Researcher: The target is the chaperone protein FocC from Escherichia coli O6:H1.

Target sequence: GVALGATRVIYPEGQKQVQLAVTNNDDKSSYLIQSWIENAEGKKDARFVITPPLFSMQGKKENTLRIIDATNGQMPEDRESLFWVNVKAIPAMDKAKTGENYLQFAIVSRIKLLYRPQGLVIPPEQAPGKLEFTRENGGLTLFNPTPYYLTVTDLKAGNKSLENTMVPPQGKVTVNIPGGYTGGDITYKTINDYGALTEQVKGVVK

Starting binder: EIYFYDLDGRRAELEINLRADEIDEEELRRELEEAAEKNPELKERIEEVFKAIDEFVEEVKKLRIF

Computed backbone of the complex, before any changes:
Amino acid sequence: GVALGATRVIYPEGQKQVQLAVTNNDDKSSYLIQSWIENAEGKKDARFVITPPLFSMQGKKENTLRIIDATNGQMPEDRESLFWVNVKAIPAMDKAKTGENYLQFAIVSRIKLLYRPQGLVIPPEQAPGKLEFTRENGGLTLFNPTPYYLTVTDLKAGNKSLENTMVPPQGKVTVNIPGGYTGGDITYKTINDYGALTEQVKGVVK
Amino acid sequence: EIYFYDLDGRRAELEINLRADEIDEEELRRELEEAAEKNPELKERIEEVFKAIDEFVEEVKKLRIF
């Protein structure tokens, strides 16, 4: 199948471009690769350009996508901005031309593109520990006071495991707890710039 | 997320959108099984789809080790 070289892309302000590897690990299959950028609302957005937008890959080949800042400096300077890189791998199949009914499936890899301004006051590695928790309506509200998006995994409230979630910079999200939050320790991990899990952190309910 | 596209009555496409760092395999399997109840062509190929998803998940896990 087709694999990407990362699970997120960090775009530092001032970079001329960033790169994303695409690999076809299947020696028996060719793919048509289609790529595009969406904003945080899920709509195509030209503030970032990904190239080439369409190309074919034969088996066991590697290619490089390039992502280019076209914002013209018109982005918040005090926090990260979220975009999505979409990479669709379309199998090269000819059965539809033979007249039989045919179902084709394609996996779209969606990875975060985080535009990161220069001069953010805290280092990104300090952000996971800053997450704040409050009890609301049978669940938990997570508040992220940092300028970074935080992708939260392995979130547990007492003995209950909760969904992964992403908390925007200076923003809040609420997660439901089946049966409600009755107390107990809050623990979680995050996913860092390199796609690795951070160490477990014990959260404090305020 | 899973989207079904009927392209021309003889060809269809199933689009499977995977957030690389937030994959919930159990939820995805449930979504696929629900879609297969509505789509006979998908039901015939659901094991092939699961295999492709398993390969994708394995590649994502390799990235987390680095």
């Amino acid at each position: 199948g087709v694999a990407l070289g990362a699970t997120r892309v960090i775009y530092p302000e001032g970079q001329k471009q960033v790169q994303l590897a695409v690999t076809n690990n299947d020696d028996k299959s060719s793919y048509l690769i289609q790529s595009w950028i969406e904003n945080a609302e899920g709509k195509k957005d030209a503030r970032f350009v990904i190239t080439p937008p369409l190309f074919s890959m034969q088996g066991k080949k590697e290619n490089t996508l390039r992502i280019i800042d076209a914002t013209n400096g018109q982005m918040p300077e005090d926090r990260e901005s979220l975009f999505w890189v979409n990479v669709k791998a379309i199998p090269a199949m000819d059965k539809a031309k033979t007249g039989e009914n045919y179902l084709q499936f394609a996996i779209v890899s969606r990875i975060k593109l985080l535009y990161r301004p220069q001069g953010l006051v805290i280092p990104p590695e300090q952000a996971p520990g800053k997450l704040e928790f409050t009890r609301e309506n049978g669940g938990l509200t997570l508040f992220n006071p940092t300028p970074y998006y935080l992708t939260v995994t392995d979130l547990k409230a007492g003995n209950k495991s909760l969904e992964n979630t992403m908390v925007p910079p200076q923003g809040k999200v609420t997660v439901n707890i089946p049966g409600g939050y009755t107390g107990g320790d809050i623990t979680y991990k995050t996913i860092n710039d390199y796609g690795a899990l951070t160490e477990q952190v014990k959260g404090v309910v305020k | 997320e899973i989207y079904f596209y009927d392209l021309d009555g003889r060809r269809a496409e199933l689009e499977i959108n995977l957030r690389a760092d937030e994959i919930d395999e159990e939820e995805l399997r449930r979504e696929l099984e629900e879609a297969a109840e509505k789509n006979p062509e998908l039901k015939e190929r659901i094991e092939e789809v699961f295999k492709a998803i398993d390969e994708f998940v394995e590649e994502v896990k390799k990235l987390r080790i680095f």

Modeller: Every structure and binding outcome discussed here is computed, not measured.

Researcher: What do A52K and F56L, both in the binder's second helix, do?

Modeller: The starting design has no reliable placement on the target, so neither old residue has known partners. The variant underperforms it in silico and is also poorly placed, leaving no contacts to explain why. The start remains the running best.

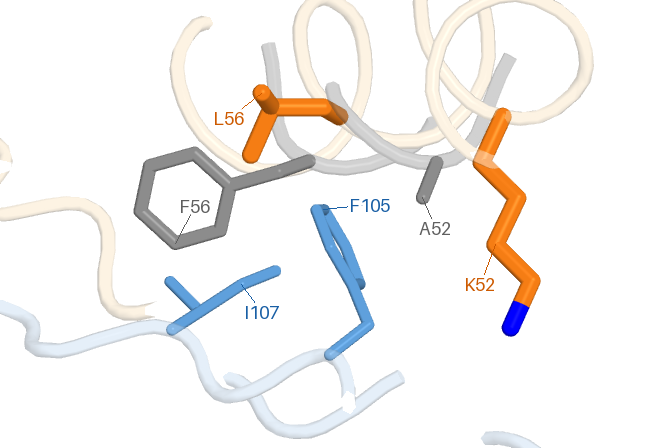
Binder replacements A52K and F56L near target F105 and I107, with the old binder laid onto the new pose, old side chains gray, new ones orange and target residues blue. Each close-up shows one of several predicted models, with close polar atoms joined by dashes; a bond that most other predictions lack is treated as absent in the text.

Researcher: What about R10K in a binder loop, with E13H in its second strand?

Modeller: Again the old contacts are unknown. The prediction is about level with the running best. Neither the swap between basic residues nor the accompanying loss of an acid yields a settled binding arrangement.

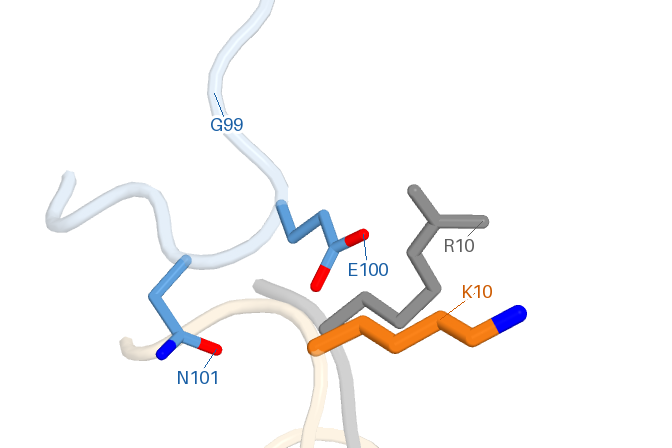
Binder replacement R10K with target G99, E100 and N101.

Researcher: And E22D in a binder loop, with E59N in the second helix?

Modeller: Neither glutamate has assignable partners. This variant comes out ahead and becomes the running best, now with a credible pose. Binder N59 rests against target A3 and hydrogen-bonds to the backbone of target L4, while binder D22 only grazes target N164. The short, neutral amide may suit that backbone, though the replacements' effects are not separated.

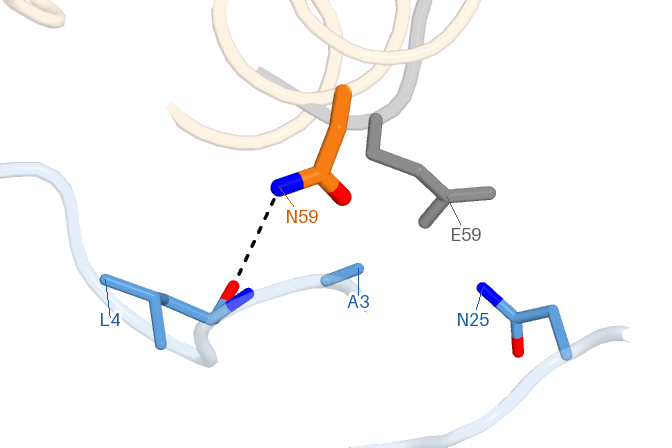
Binder replacement E59N with target A3, L4 and N25.

Researcher: With those kept, how do the binder replacements E15A and D21Y fare?

Modeller: Strand residue E15 forms a salt bridge with target K88 and touches V108. Loop residue D21 bridges to target R8 and K112 and touches T151. The variant falls far behind in the prediction and loses its defined pose. Removing both acids probably costs important charge pairing, and tyrosine may also be too bulky.

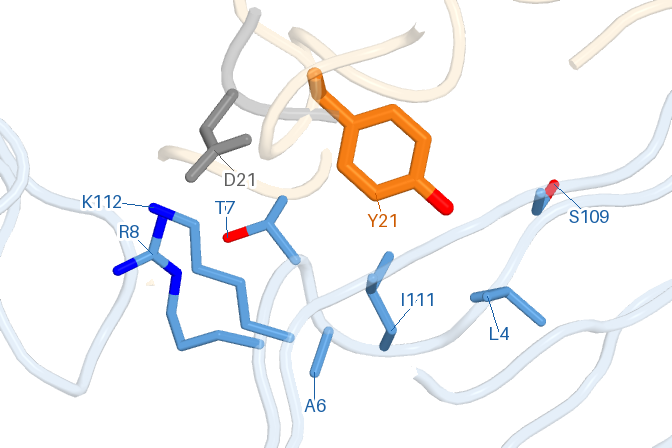
Binder replacement D21Y with target residues including T7, R8 and K112.

Researcher: What happens with L14S and N17Q in the binder's second strand?

Modeller: L14 contacts target F105 and shares backbone hydrogen bonds with target Q104 and A106, while N17 lies against target V108. The pair underperforms by a wide margin in silico, and no dependable placement remains. Serine offers little nonpolar surface to an aromatic ring, a plausible cause, although the longer glutamine could contribute.

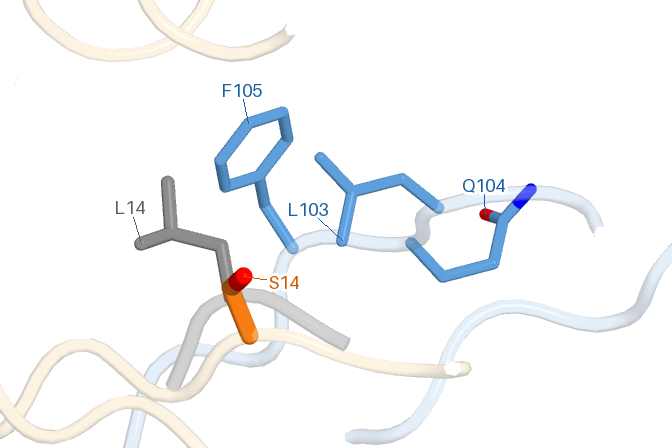
Binder replacement L14S with target L103, Q104 and F105.

Researcher: How about R11F and E15S on that same strand?

Modeller: Binder R11 touches target M93 and Y102, and E15 has its salt bridge with target K88. This one comes out behind in the prediction. F11 keeps the arginine's partners and adds target T98, but S15 offers K88 only a hydrogen bond and leaves target V108. Weaker charge pairing may outweigh the extra aromatic contact.

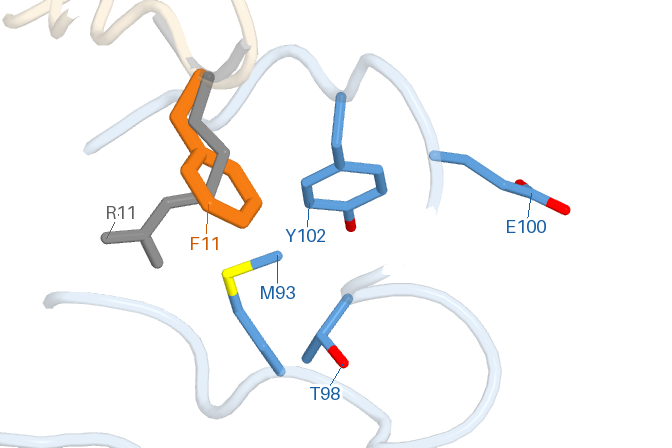
Binder replacement R11F with target M93, T98, E100 and Y102.

Researcher: Suppose the binder takes D21W and E41Y.

Modeller: D21 pairs with target R8 and K112, and E41, in the second helix, meets target Y102 and L103. In silico, the variant underperforms. W21 reaches target I191 and L197 and makes a backbone hydrogen bond to target N164, but both salt bridges disappear. Y41 retains only target L103. Hydrophobic contact seems a poor substitute for an acid beside this basic patch.

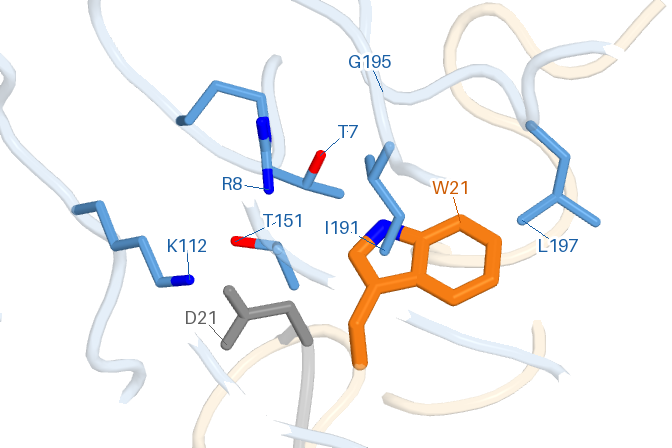
Binder replacement D21W with target residues including R8, K112, I191 and L197.

Researcher: What of L14I in the binder's strand and R45I in its second helix?

Modeller: Both old residues touch target F105, and R45 also hydrogen-bonds to the backbone of target L103. The prediction puts the variant behind. I14 preserves the backbone pairing, and both isoleucines contact target L103 and F105. Isoleucine's side chain cannot supply the arginine's hydrogen bond, however, which may account for part of the loss.

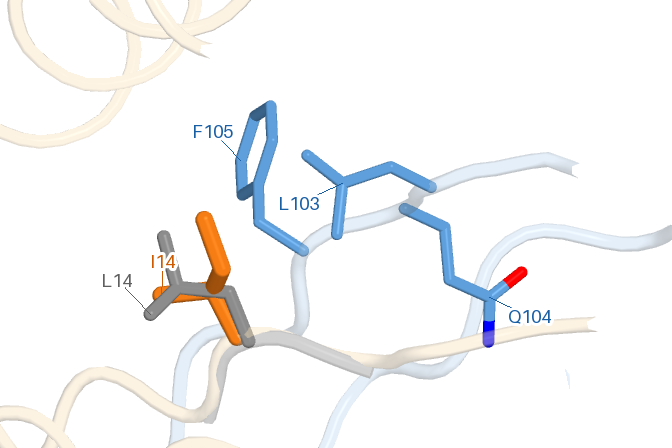
Binder replacement L14I with target L103, Q104 and F105.

Researcher: And L18W with A20M, where the binder's strand runs into a loop?

Modeller: L18 sits against target I107 and pairs with the backbone of V108 and R110. A20 touches target T7 and also pairs with the R110 backbone. The variant underperforms heavily in silico, with no trustworthy pose. Larger side chains may prevent the backbones from approaching closely enough to bond.

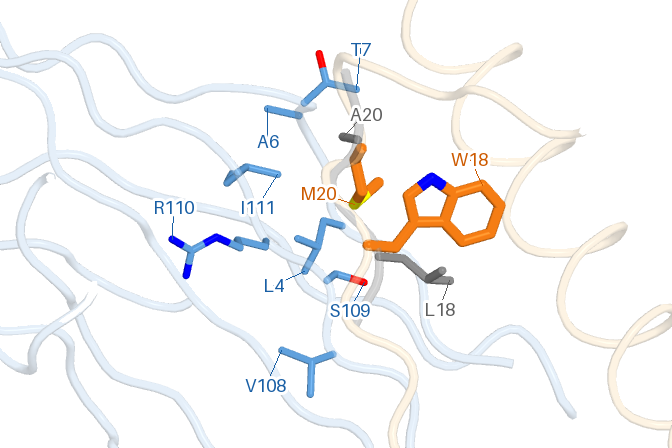
Binder replacements L18W and A20M with target residues including T7, V108, S109 and R110.

Researcher: What if two binder acids are shortened, with E13D and E15D?

Modeller: Both glutamates form salt bridges with target K88, and E13 hydrogen-bonds to target Q104. The predicted result is essentially unchanged, so the running best stays. D13 merely brushes target L103 and Q104, while D15 keeps the bridge and the contact with target V108. One acid facing K88 may be enough.

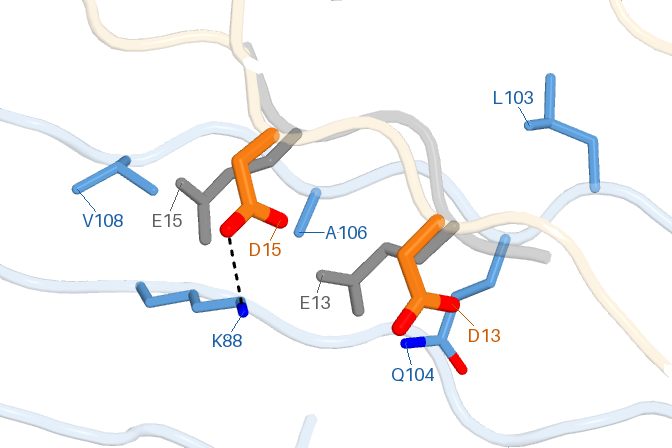
Binder replacements E13D and E15D with target K88, L103, Q104, A106 and V108.

Researcher: How do E41Q and R64L, in the binder's second helix, compare?

Modeller: E41 contacts target Y102 and L103, and R64 lies against target G195. This variant outperforms the running best in silico, and both replacements carry forward. Q41 still meets Y102, and L64 still meets G195, so the contacts do not readily explain the gain. Uncharged side chains may simply be easier to bury there.

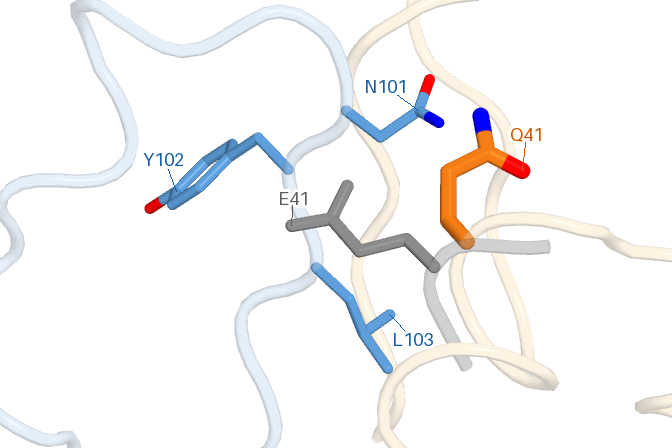
Binder replacement E41Q with target N101, Y102 and L103.

Researcher: From there, what do L42Y and V49A do in the same helix?

Modeller: Binder L42 touches target L103, and V49 touches target F105. The pair comes out behind in the prediction. Y42 adds target N101, but A49 scarcely reaches F105, and binder R45 loses that ring too. Thinner packing around F105 is one possible cause, and accommodating the tyrosine is another.

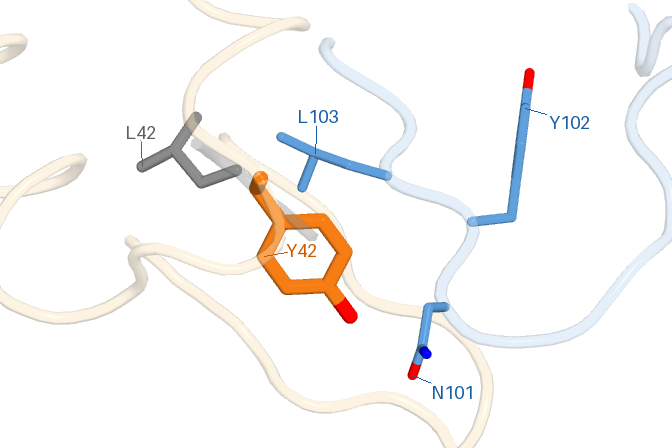
Binder replacement L42Y with target N101, Y102 and L103.

Researcher: What about R19D in the binder's strand, with L63F in its second helix?

Modeller: R19 contacts target W84 and R110, with its positive charge close to target K112. L63 covers target G5, A6 and T7. The variant comes out far ahead in the prediction and becomes the running best. D19 stays against W84, while F63 keeps the leucine's partners and adds target G195. Binder D21 also gains contact with target T151 and I191. Relief of charge repulsion and broader aromatic packing probably help, but neither can be credited alone.

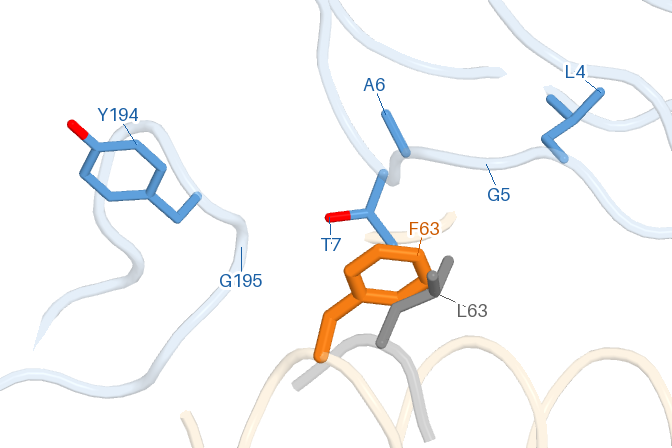
Binder replacement L63F with target L4, G5, A6, T7, Y194 and G195.

Researcher: On that binder, how do the loop replacements R10L and D21E fare?

Modeller: R10 touches target E100 and pairs with the Y102 backbone. D21 bridges to target R8 and K112, beside T151 and I191. The variant underperforms in silico. L10 keeps its contacts and E21 keeps both bridges, but the T151 contact goes, as does the backbone bond between binder L64 and target G195. The longer acid may fit less well, or losing a positive charge near target E100 may matter.

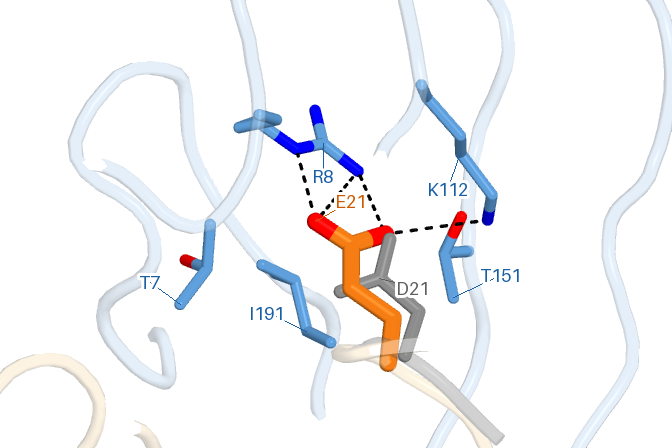
Binder replacement D21E with target T7, R8, K112, T151 and I191.

Researcher: What do L42Y and V49A do now that the binder carries D19 and F63?

Modeller: Here L42 only skims target L103, while V49 contacts target F105. The prediction again places the pair behind. Y42 spreads across target N101, Y102 and L103, and A49 still reaches F105. However, binder R10 loses its backbone bond with Y102, and binder E48 loses F105. The replacements may disturb neighbouring contacts more than their new ones repay.

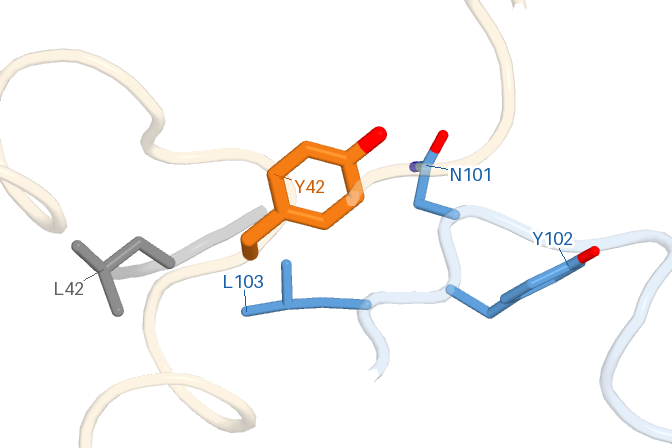
Binder replacement L42Y beside target N101, Y102 and L103.

Researcher: And if L42Y is paired with N17T in the binder's strand?

Modeller: N17 rests on target V108, and L42 has its faint contact with target L103. This variant also underperforms in silico. T17 adds target R110, and Y42 again touches target N101 through L103, while binder Q41 loses target Y102. Every variant containing Y42 falls behind, which casts suspicion on tyrosine, although it never appears alone.

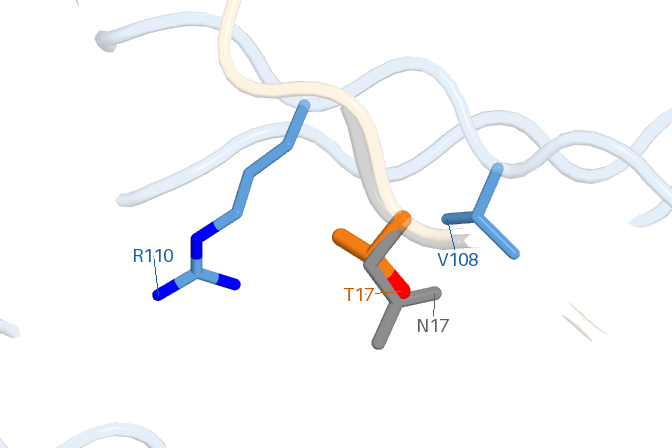
Binder replacement N17T with target V108 and R110.

Researcher: Which design is best overall?

Modeller: The one carrying R19D, E22D, E41Q, E59N, L63F and R64L. It far outperforms the start in silico and has a confidently predicted interface.

Its sequence is: EIYFYDLDGRRAELEINLDADDIDEEELRRELEEAAEKNPQLKERIEEVFKAIDEFVENVKKFLIF

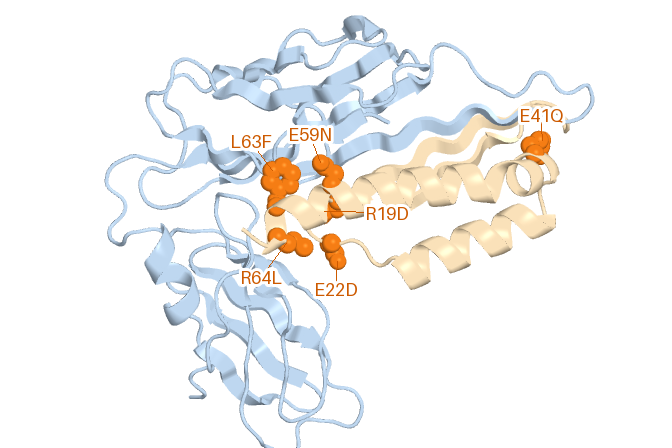
The whole final complex, with the target pale blue, the binder pale orange and side chains that differ from the start as orange spheres.

Researcher: What does this target want from a binder?

Modeller: The predictions favor a strand and its flanking loops, binder positions 10 to 20, pairing backbone to backbone with target Y102 through R110. Binder L14, I16 and L18 supply medium-sized hydrophobic side chains to target F105 and I107, with a small alanine at 20. The binder's second helix covers the same two target residues through R45, E48, V49 and A52, while R45 and E48 form salt bridges with target D94 and K95, respectively.

They also favor acids near the target's basic residues: glutamate or aspartate at binder 15 for K88, aspartate at 21 for R8 and K112, and aspartate over arginine at 19. In the helix, the preferred binder has neutral amides at 41 and 59, phenylalanine at 63 against target G5 through T7, and leucine at 64 beside target I191 and L197.

Because the replacements come in pairs, each preference is an inference. With that caution, the predictions argue against removing the acids at binder 15 and 21, enlarging 18 and 20 together, placing serine at 14 or tyrosine at 42, and trading salt bridges or hydrogen bonds merely for more contact.